Target, growth inhibitor PemK from Pandoraea: MDVVKRGEVWVAFFDPAIGAEIKKTRPCVVLSPSAMHKRVQTVIVVPLTSSATCRYGVPVTYAGRQGVMQLSHLKSLDRTRLFRRTGTMSRHMVRDAMARLRDVFSEEPDEAVD

Starting minibinder: WTSKDNGKLFIKALFEIADKEAKAIKKVAKKRGVSVKEARLGFVVVYALAMGLDEKMIRRGNPLLKNVDFKKAKEIGDDIMEEMAK

Modelled complex:
Amino acid sequence: MDVVKRGEVWVAFFDPAIGAEIKKTRPCVVLSPSAMHKRVQTVIVVPLTSSATCRYGVPVTYAGRQGVMQLSHLKSLDRTRLFRRTGTMSRHMVRDAMARLRDVFSEEPDEAVD
Amino acid sequence: WTSKDNGKLFIKALFEIADKEAKAIKKVAKKRGVSVKEARLGFVVVYALAMGLDEKMIRRGNPLLKNVDFKKAKEIGDDIMEEMAK
Repeated sequence: MDVVKRGEVWVAFFDPAIGAEIKKTRPCVVLSPSAMHKRVQTVIVVPLTSSATCRYGVPVTYAGRQGVMQLSHLKSLDRTRLFRRTGTMSRHMVRDAMARLRDVFSEEPDEAVD
Repeated sequence: WTSKDNGKLFIKALFEIADKEAKAIKKVAKKRGVSVKEARLGFVVVYALAMGLDEKMIRRGNPLLKNVDFKKAKEIGDDIMEEMAK
């Protein structure tokens, strides 16, 4: 089985199958370091959506389509849930996504404003 | 709960990965004479550093990491990564 790499876009199964219902899949971007995927059976992914309503979303272009990385929905997945690779984001897009994620970590909350 | 704490999701995901790698963590914990709990923190620290987080971000990500001895945690985590590379 090919090693999953950072920046790859995969269609993945996020929920267990529910009875006879068709399994639901979603596109996602792999953000975990490629070097970790040789040893660790889980990957860190961020789902992609076409919706513009995601707070902390990072706009991306992939395979000629526009989408948004939902950084607020970052999760770990078992590697076996990655069904099909559909593309790869540029190193620049991955770096921008990671910079945005780090910026979210670094921001002081506006605790009193809410 | 709001999305203000989205960074905590990331550290939570690292703890979930650590739990799936318990074999290597337990082996290094035994070798170093530290608790499995302490070794688990070492794994999370080293993984987070590999993802590009710095010490400040890591400490903010989970209460268990707030007061961690970062130097010791890195030593333990490096051993775990080496064990996993075998």

All structures and binding effects described here were predicted by computation, and none was measured.

## Round 1: positions 7 and 47

Glycine 7 to methionine, in the binder's first helix, was combined with tyrosine 47 to phenylalanine, in its second, and the predicted effect was negative. The pair added a flexible hydrophobic side chain at one site and removed a hydroxyl at the other. Neither the starting design nor the variant could be placed reliably on the target, so contacts could not explain the difference. The starting design remained the baseline.

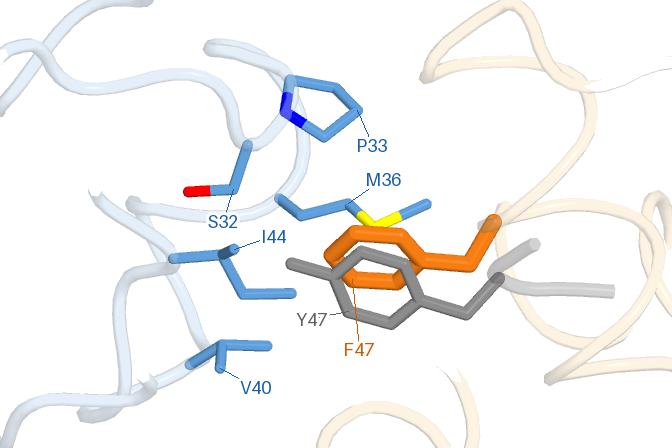
Binder tyrosine 47 to phenylalanine, with the old side chain in gray, the new one in orange, and target Ser32, Pro33, Met36, Val40 and Ile44 in blue. Throughout, dashed lines are the polar contacts of just the one model drawn; the description keeps to bonds found in a majority of the models.

## Round 2: position 47

Tested alone, tyrosine 47 to phenylalanine also ranked lower than the baseline. The aromatic ring was preserved, which suggested that the hydroxyl had some value, but without a dependable model of the complex no partner could be assigned to it. Tyrosine was retained.

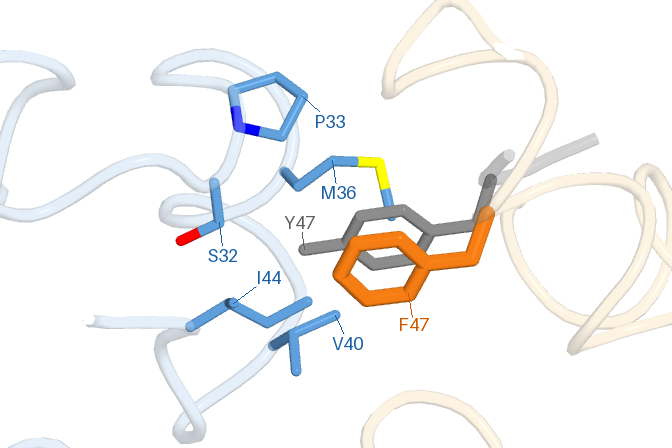
Binder tyrosine 47 to phenylalanine, shown with target Ser32, Pro33, Met36, Val40 and Ile44.

## Round 3: position 21

The substitution of glutamate 21 to tyrosine, in the first helix, gave a predicted loss and was dropped. It exchanged a negatively charged, helix-friendly side chain for a bulky aromatic one. The binder's placement was uncertain both before and after, leaving the structural cause unresolved.

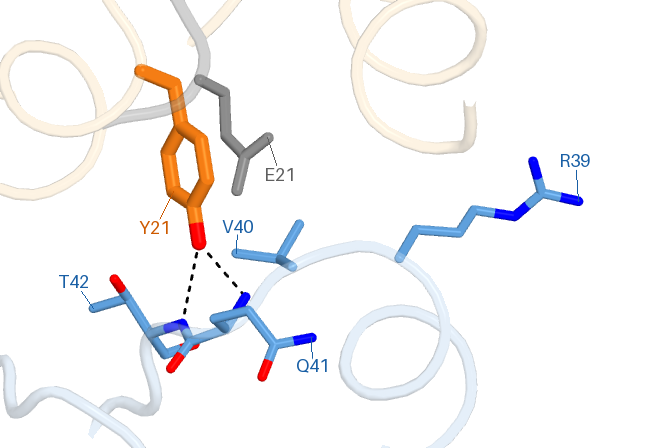
Binder glutamate 21 to tyrosine, shown with target Arg39, Val40, Gln41 and Thr42.

## Round 4: positions 9 and 16

A variant carrying leucine 9 to phenylalanine and glutamate 16 to leucine ranked lower than the baseline. Together these substitutions made the first helix more hydrophobic, yet the binder still had no well-defined position on the target. The loss could not be assigned to either one, and both were discarded.

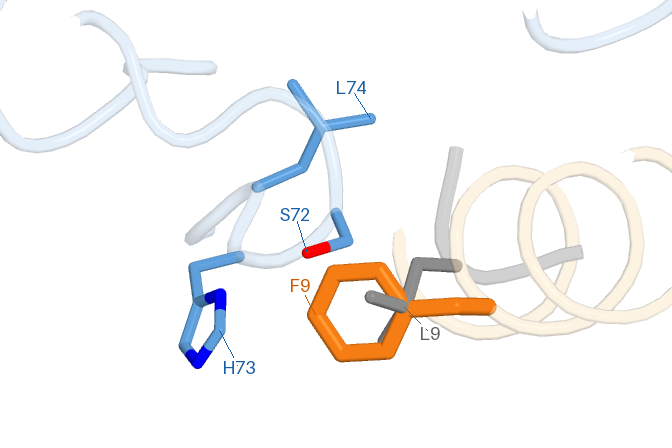
Binder leucine 9 to phenylalanine, shown with target Ser72, His73 and Leu74.

## Round 5: position 10

For phenylalanine 10 to serine, again in the first helix, the predicted effect was negative. Serine offers far less nonpolar surface and favors a helix less, and either property may have mattered. Neither complex was modelled reliably enough to tell, and phenylalanine stayed.

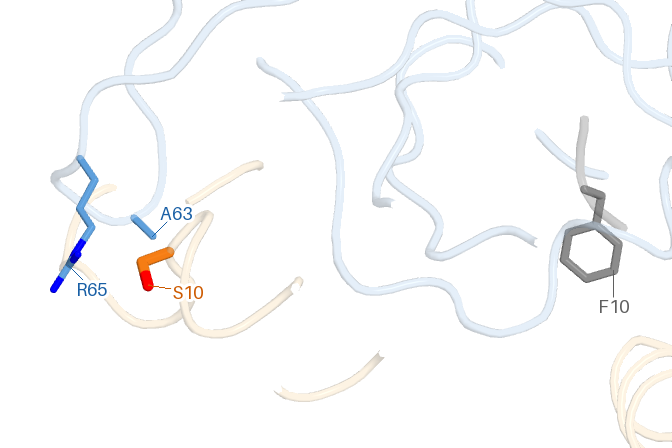
Binder phenylalanine 10 to serine, with the old binder superimposed on the new pose and target Ala63 and Arg65 drawn.

## Round 6: position 51

Changing methionine 51 to glutamine, in the second helix, produced a predicted loss. The side chains are similar in length, so the polar amide was a more plausible cause than size, although no trustworthy contacts were available to support that reading. The starting design was still the baseline.

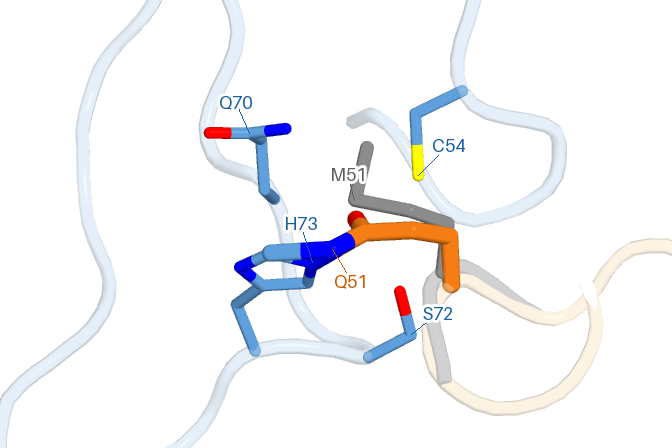
Binder methionine 51 to glutamine, with the old binder superimposed on the new pose and target Cys54, Gln70, Ser72 and His73 drawn.

## Round 7: position 7

Glycine 7 to arginine gave a large predicted gain. Where the baseline had no reliable placement, the variant adopted a defined one. Binder Arg7 lay against target Val104 and Phe105 and formed a hydrogen bond to the Val104 backbone.

These target residues lie at the end of a helix, where backbone carbonyls often lack partners. Arginine probably suited the site because its aliphatic stem could cover nonpolar side chains while its guanidinium group donated hydrogen bonds. Replacing glycine may also have steadied the binder's first helix, although methionine had brought no gain when paired with the position 47 substitution in round 1. This variant became the baseline.

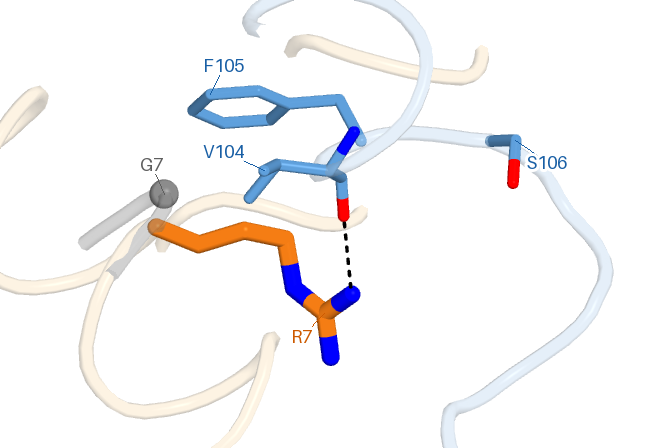
Binder glycine 7 to arginine, shown with target Val104, Phe105 and Ser106.

## Round 8: position 3

With serine 3 to arginine, near the start of the first helix, the design ranked higher. Serine had only grazed target Val104. Arginine rested against target Tyr56, Val104 and Glu108, hydrogen-bonded to the backbone of Asp103 and Ser106, and formed salt bridges with Asp103 and Glu108.

Elsewhere, binder Arg7 gained a hydrogen bond to the backbone of target Ser106, and binder Leu53 came against target Arg102. The likely advantage was a positive side chain long enough to reach an acidic patch that serine could not. The substitution was carried forward.

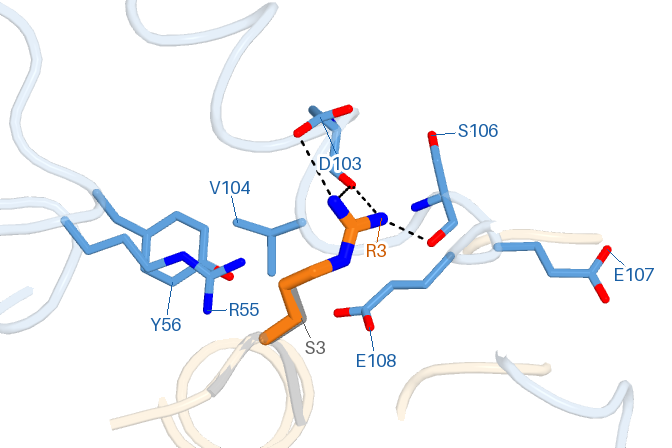
Binder serine 3 to arginine, shown with target residues including Tyr56, Asp103, Val104, Ser106 and Glu108.

## Round 9: position 57

Methionine 57 to glutamine, in the third helix, left the ranking essentially unchanged. Methionine had packed against target Arg102 and Phe105. Glutamine kept the Phe105 contact and replaced the packing against Arg102 with a hydrogen bond to its backbone. The polar interaction appeared roughly to offset the lost packing, and the baseline kept methionine.

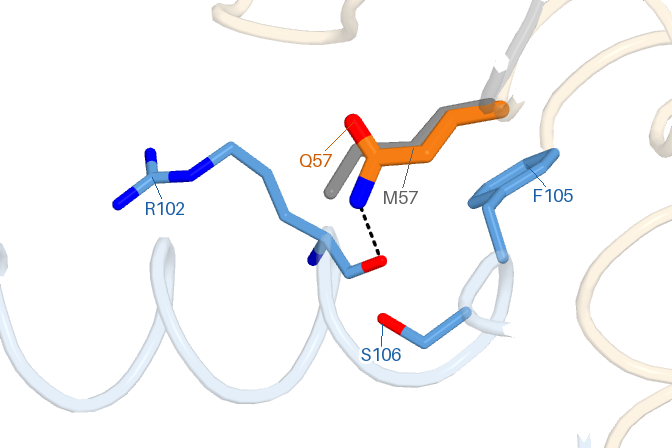
Binder methionine 57 to glutamine, shown with target Arg102, Phe105 and Ser106.

## Round 10: position 66

The predicted effect of lysine 66 to arginine, in a binder loop, was neutral. Neither side chain engaged the target consistently, and the positive charge was conserved, which probably explained the result. The contact between binder Leu53 and target Arg102 disappeared without evident cost. The substitution was not adopted.

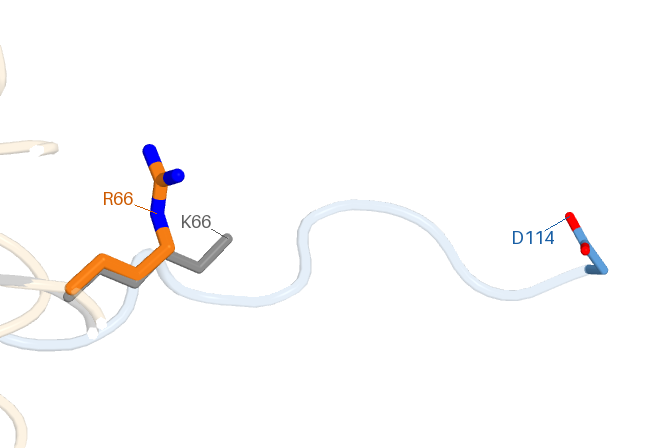
Binder lysine 66 to arginine, shown with target Asp114.

## Round 11: positions 6 and 57

Asparagine 6 to lysine together with methionine 57 to phenylalanine caused a large predicted loss. In the baseline, binder Asn6 hydrogen-bonded to the backbone of target Leu71 and touched Val104, while binder Met57 lay against target Arg102 and Phe105. The variant could no longer be positioned with confidence.

Lysine may have put a charge into a partly nonpolar site, or the rigid phenylalanine ring may have fitted poorly where flexible methionine and glutamine had been tolerated. The round could not separate these possibilities, and neither substitution was kept.

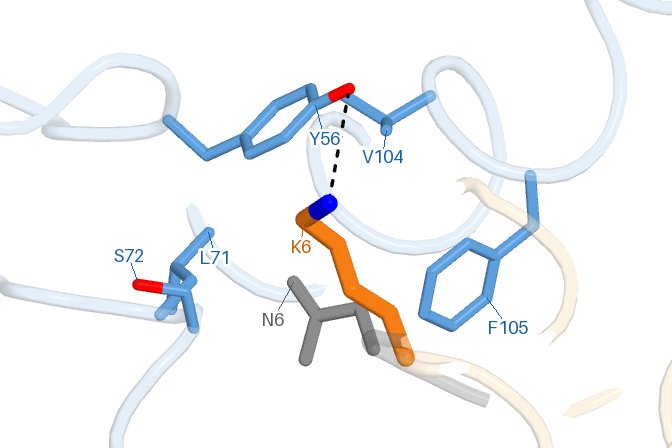
Binder asparagine 6 to lysine, shown with target Tyr56, Leu71, Ser72, Val104 and Phe105.

## Round 12: position 7

The variant with arginine 7 to tryptophan ranked far lower than the baseline. Binder Arg7 had hydrogen-bonded to the backbone of target Val104 and Ser106, packed against Val104 and Phe105, and formed a salt bridge with Glu111. With tryptophan, the defined binding mode was lost. Bulk and nonpolar surface apparently could not stand in for a flexible, charged hydrogen-bond donor, so arginine was retained.

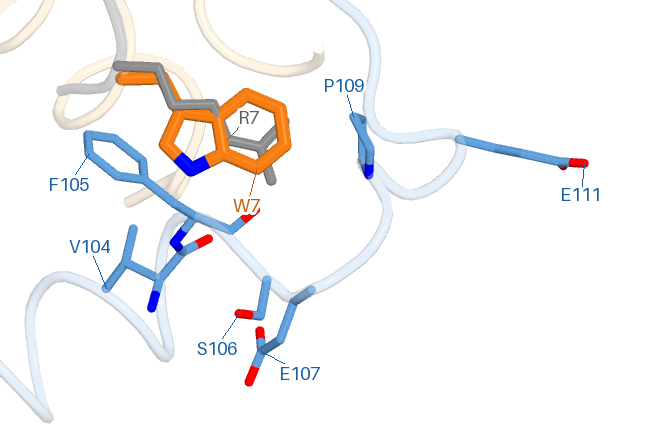
Binder arginine 7 to tryptophan, shown with target Val104, Phe105, Ser106, Glu107, Pro109 and Glu111.

## Round 13: position 7

For arginine 7 to alanine, the predicted effect was strongly negative. A methyl group could supply neither arginine's hydrogen bonds to the target backbone nor its salt bridge, and the binder's placement again became uncertain. Because alanine favors helices, the result suggested that the gain in round 7 had come mainly from arginine's own interactions, and less from the removal of glycine. The baseline was unchanged.

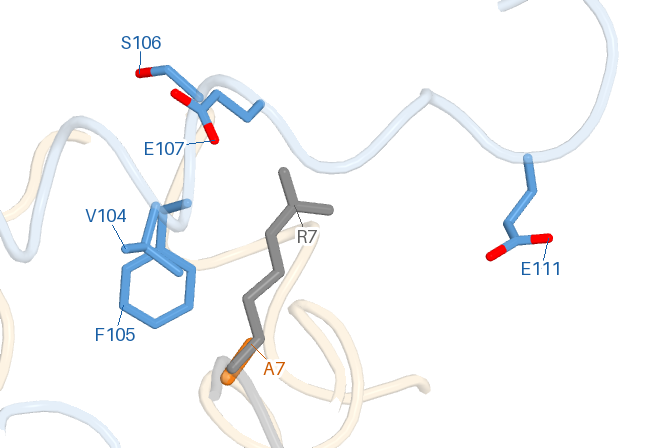
Binder arginine 7 to alanine, shown with target Val104, Phe105, Ser106, Glu107 and Glu111.

## Round 14: positions 6 and 84

Asparagine 6 to methionine, in the first helix, and methionine 84 to leucine, in the fourth, together yielded a predicted gain. Binder Met6 gave up the hydrogen bond to the backbone of target Leu71 but packed more broadly, against Tyr56, Leu71 and Ser72 as well as Val104. Binder Leu84 kept its predecessor's contact with target Arg39 and lost the one with Val40.

Binder Trp1 also gained packing and a backbone hydrogen bond with target Arg55, binder Glu21 met target Val40, and binder Leu9 lost contact with target His73. Better filling of the largely nonpolar site around position 6 was a plausible explanation, but neither substitution was tested alone. Both entered the baseline.

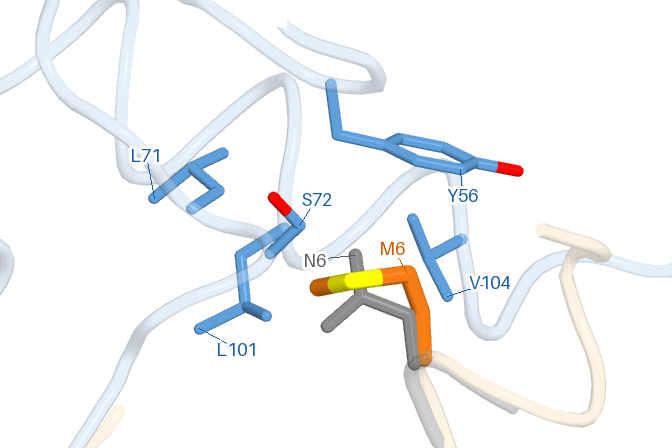
Binder asparagine 6 to methionine, shown with target Tyr56, Leu71, Ser72, Leu101 and Val104.

## Round 15: position 3

Arginine 3 to lysine ranked about level with the baseline. Lysine preserved the salt bridges with target Asp103 and Glu108, the packing against Val104 and Glu108, and the hydrogen bonds to Tyr56 and the Asp103 backbone. Only the bond to the backbone of target Ser106 was lost. A long, positive side chain therefore seemed to matter more here than the guanidinium group itself. Arginine stayed in the baseline.

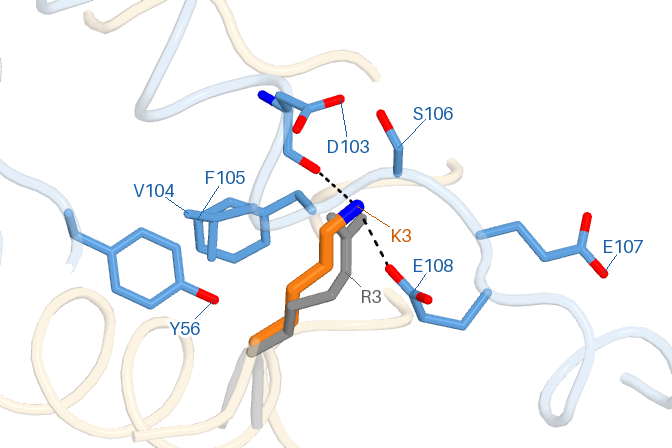
Binder arginine 3 to lysine, shown with target residues including Tyr56, Asp103, Val104, Ser106 and Glu108.

## Round 16: position 1

At the binder's amino terminus, tryptophan 1 to methionine had a positive predicted effect. The residue's backbone still hydrogen-bonded to target Arg55, while its packing shifted from Arg55 and Tyr56 to Tyr56 and Ser72. Binder Leu9 lost its contact with target Leu74. The slimmer, more flexible side chain may have fitted this surface more easily, though the contacts did not clearly account for the gain. The substitution was kept.

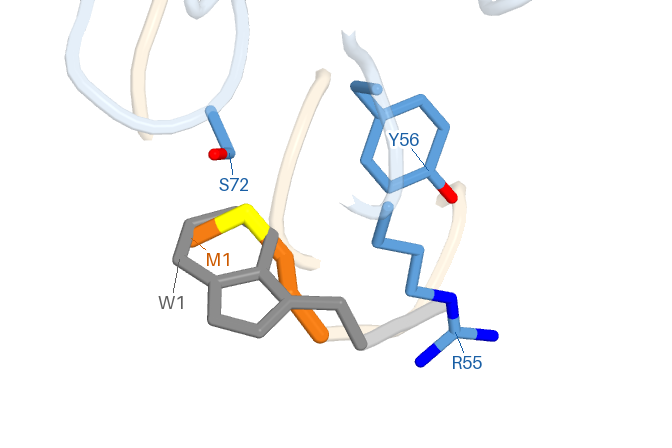
Binder tryptophan 1 to methionine, shown with target Arg55, Tyr56 and Ser72.

## Final design and target preferences

The round 16 variant was the best overall and ranked far higher than the starting design, from which it differed by Met1, Arg3, Met6, Arg7 and Leu84.

Final sequence: MTRKDMRKLFIKALFEIADKEAKAIKKVAKKRGVSVKEARLGFVVVYALAMGLDEKMIRRGNPLLKNVDFKKAKEIGDDIMEELAK

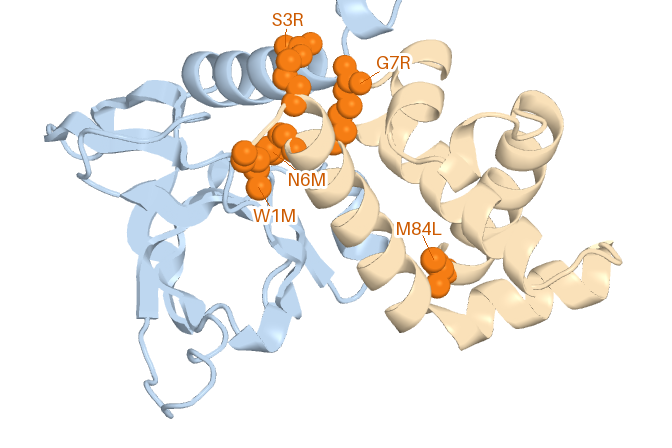
The whole final complex, with the target in pale blue, the binder in pale orange and the side chains that differ from the start as orange spheres.

The predictions favored a binder whose first helix presented long, positive side chains to the target segment from Asp103 to Glu111. The clearest preference was for arginine at position 7, which combined hydrogen bonds to the target backbone, nonpolar packing and a salt bridge. At position 3, arginine and lysine served about equally against target Asp103 and Glu108. Near target Tyr56 and Ser72, methionine was favored at position 1 and also at position 6, although the latter was tested only alongside Leu84.

Much of the remaining modelled interface was hydrophobic. Binder Phe10, Ile11, Leu53 and Met57 gathered around target Phe105, with glutamine tolerated at position 57. Binder Ile17, Phe43, Tyr47, Met51 and Met81 covered the surface that included target Met36, Val40 and Ile44. Among the polar contacts, binder Glu16 bonded to target Ser76, binder Glu21 to the backbone of target Gln41, and binder Arg60 paired with target Glu107.

The predictions weighed most heavily against tryptophan or alanine at binder position 7, and against Lys6 combined with Phe57. They also disfavored Ser10, Tyr21, Phe47, Gln51 and the pairing of Phe9 with Leu16, though these were tested only in a binder without a reliable placement. Overall, they favored keeping the nonpolar face and its neighboring glutamates intact, with positive charge placed where it could reach the target's acidic side chains and exposed backbone.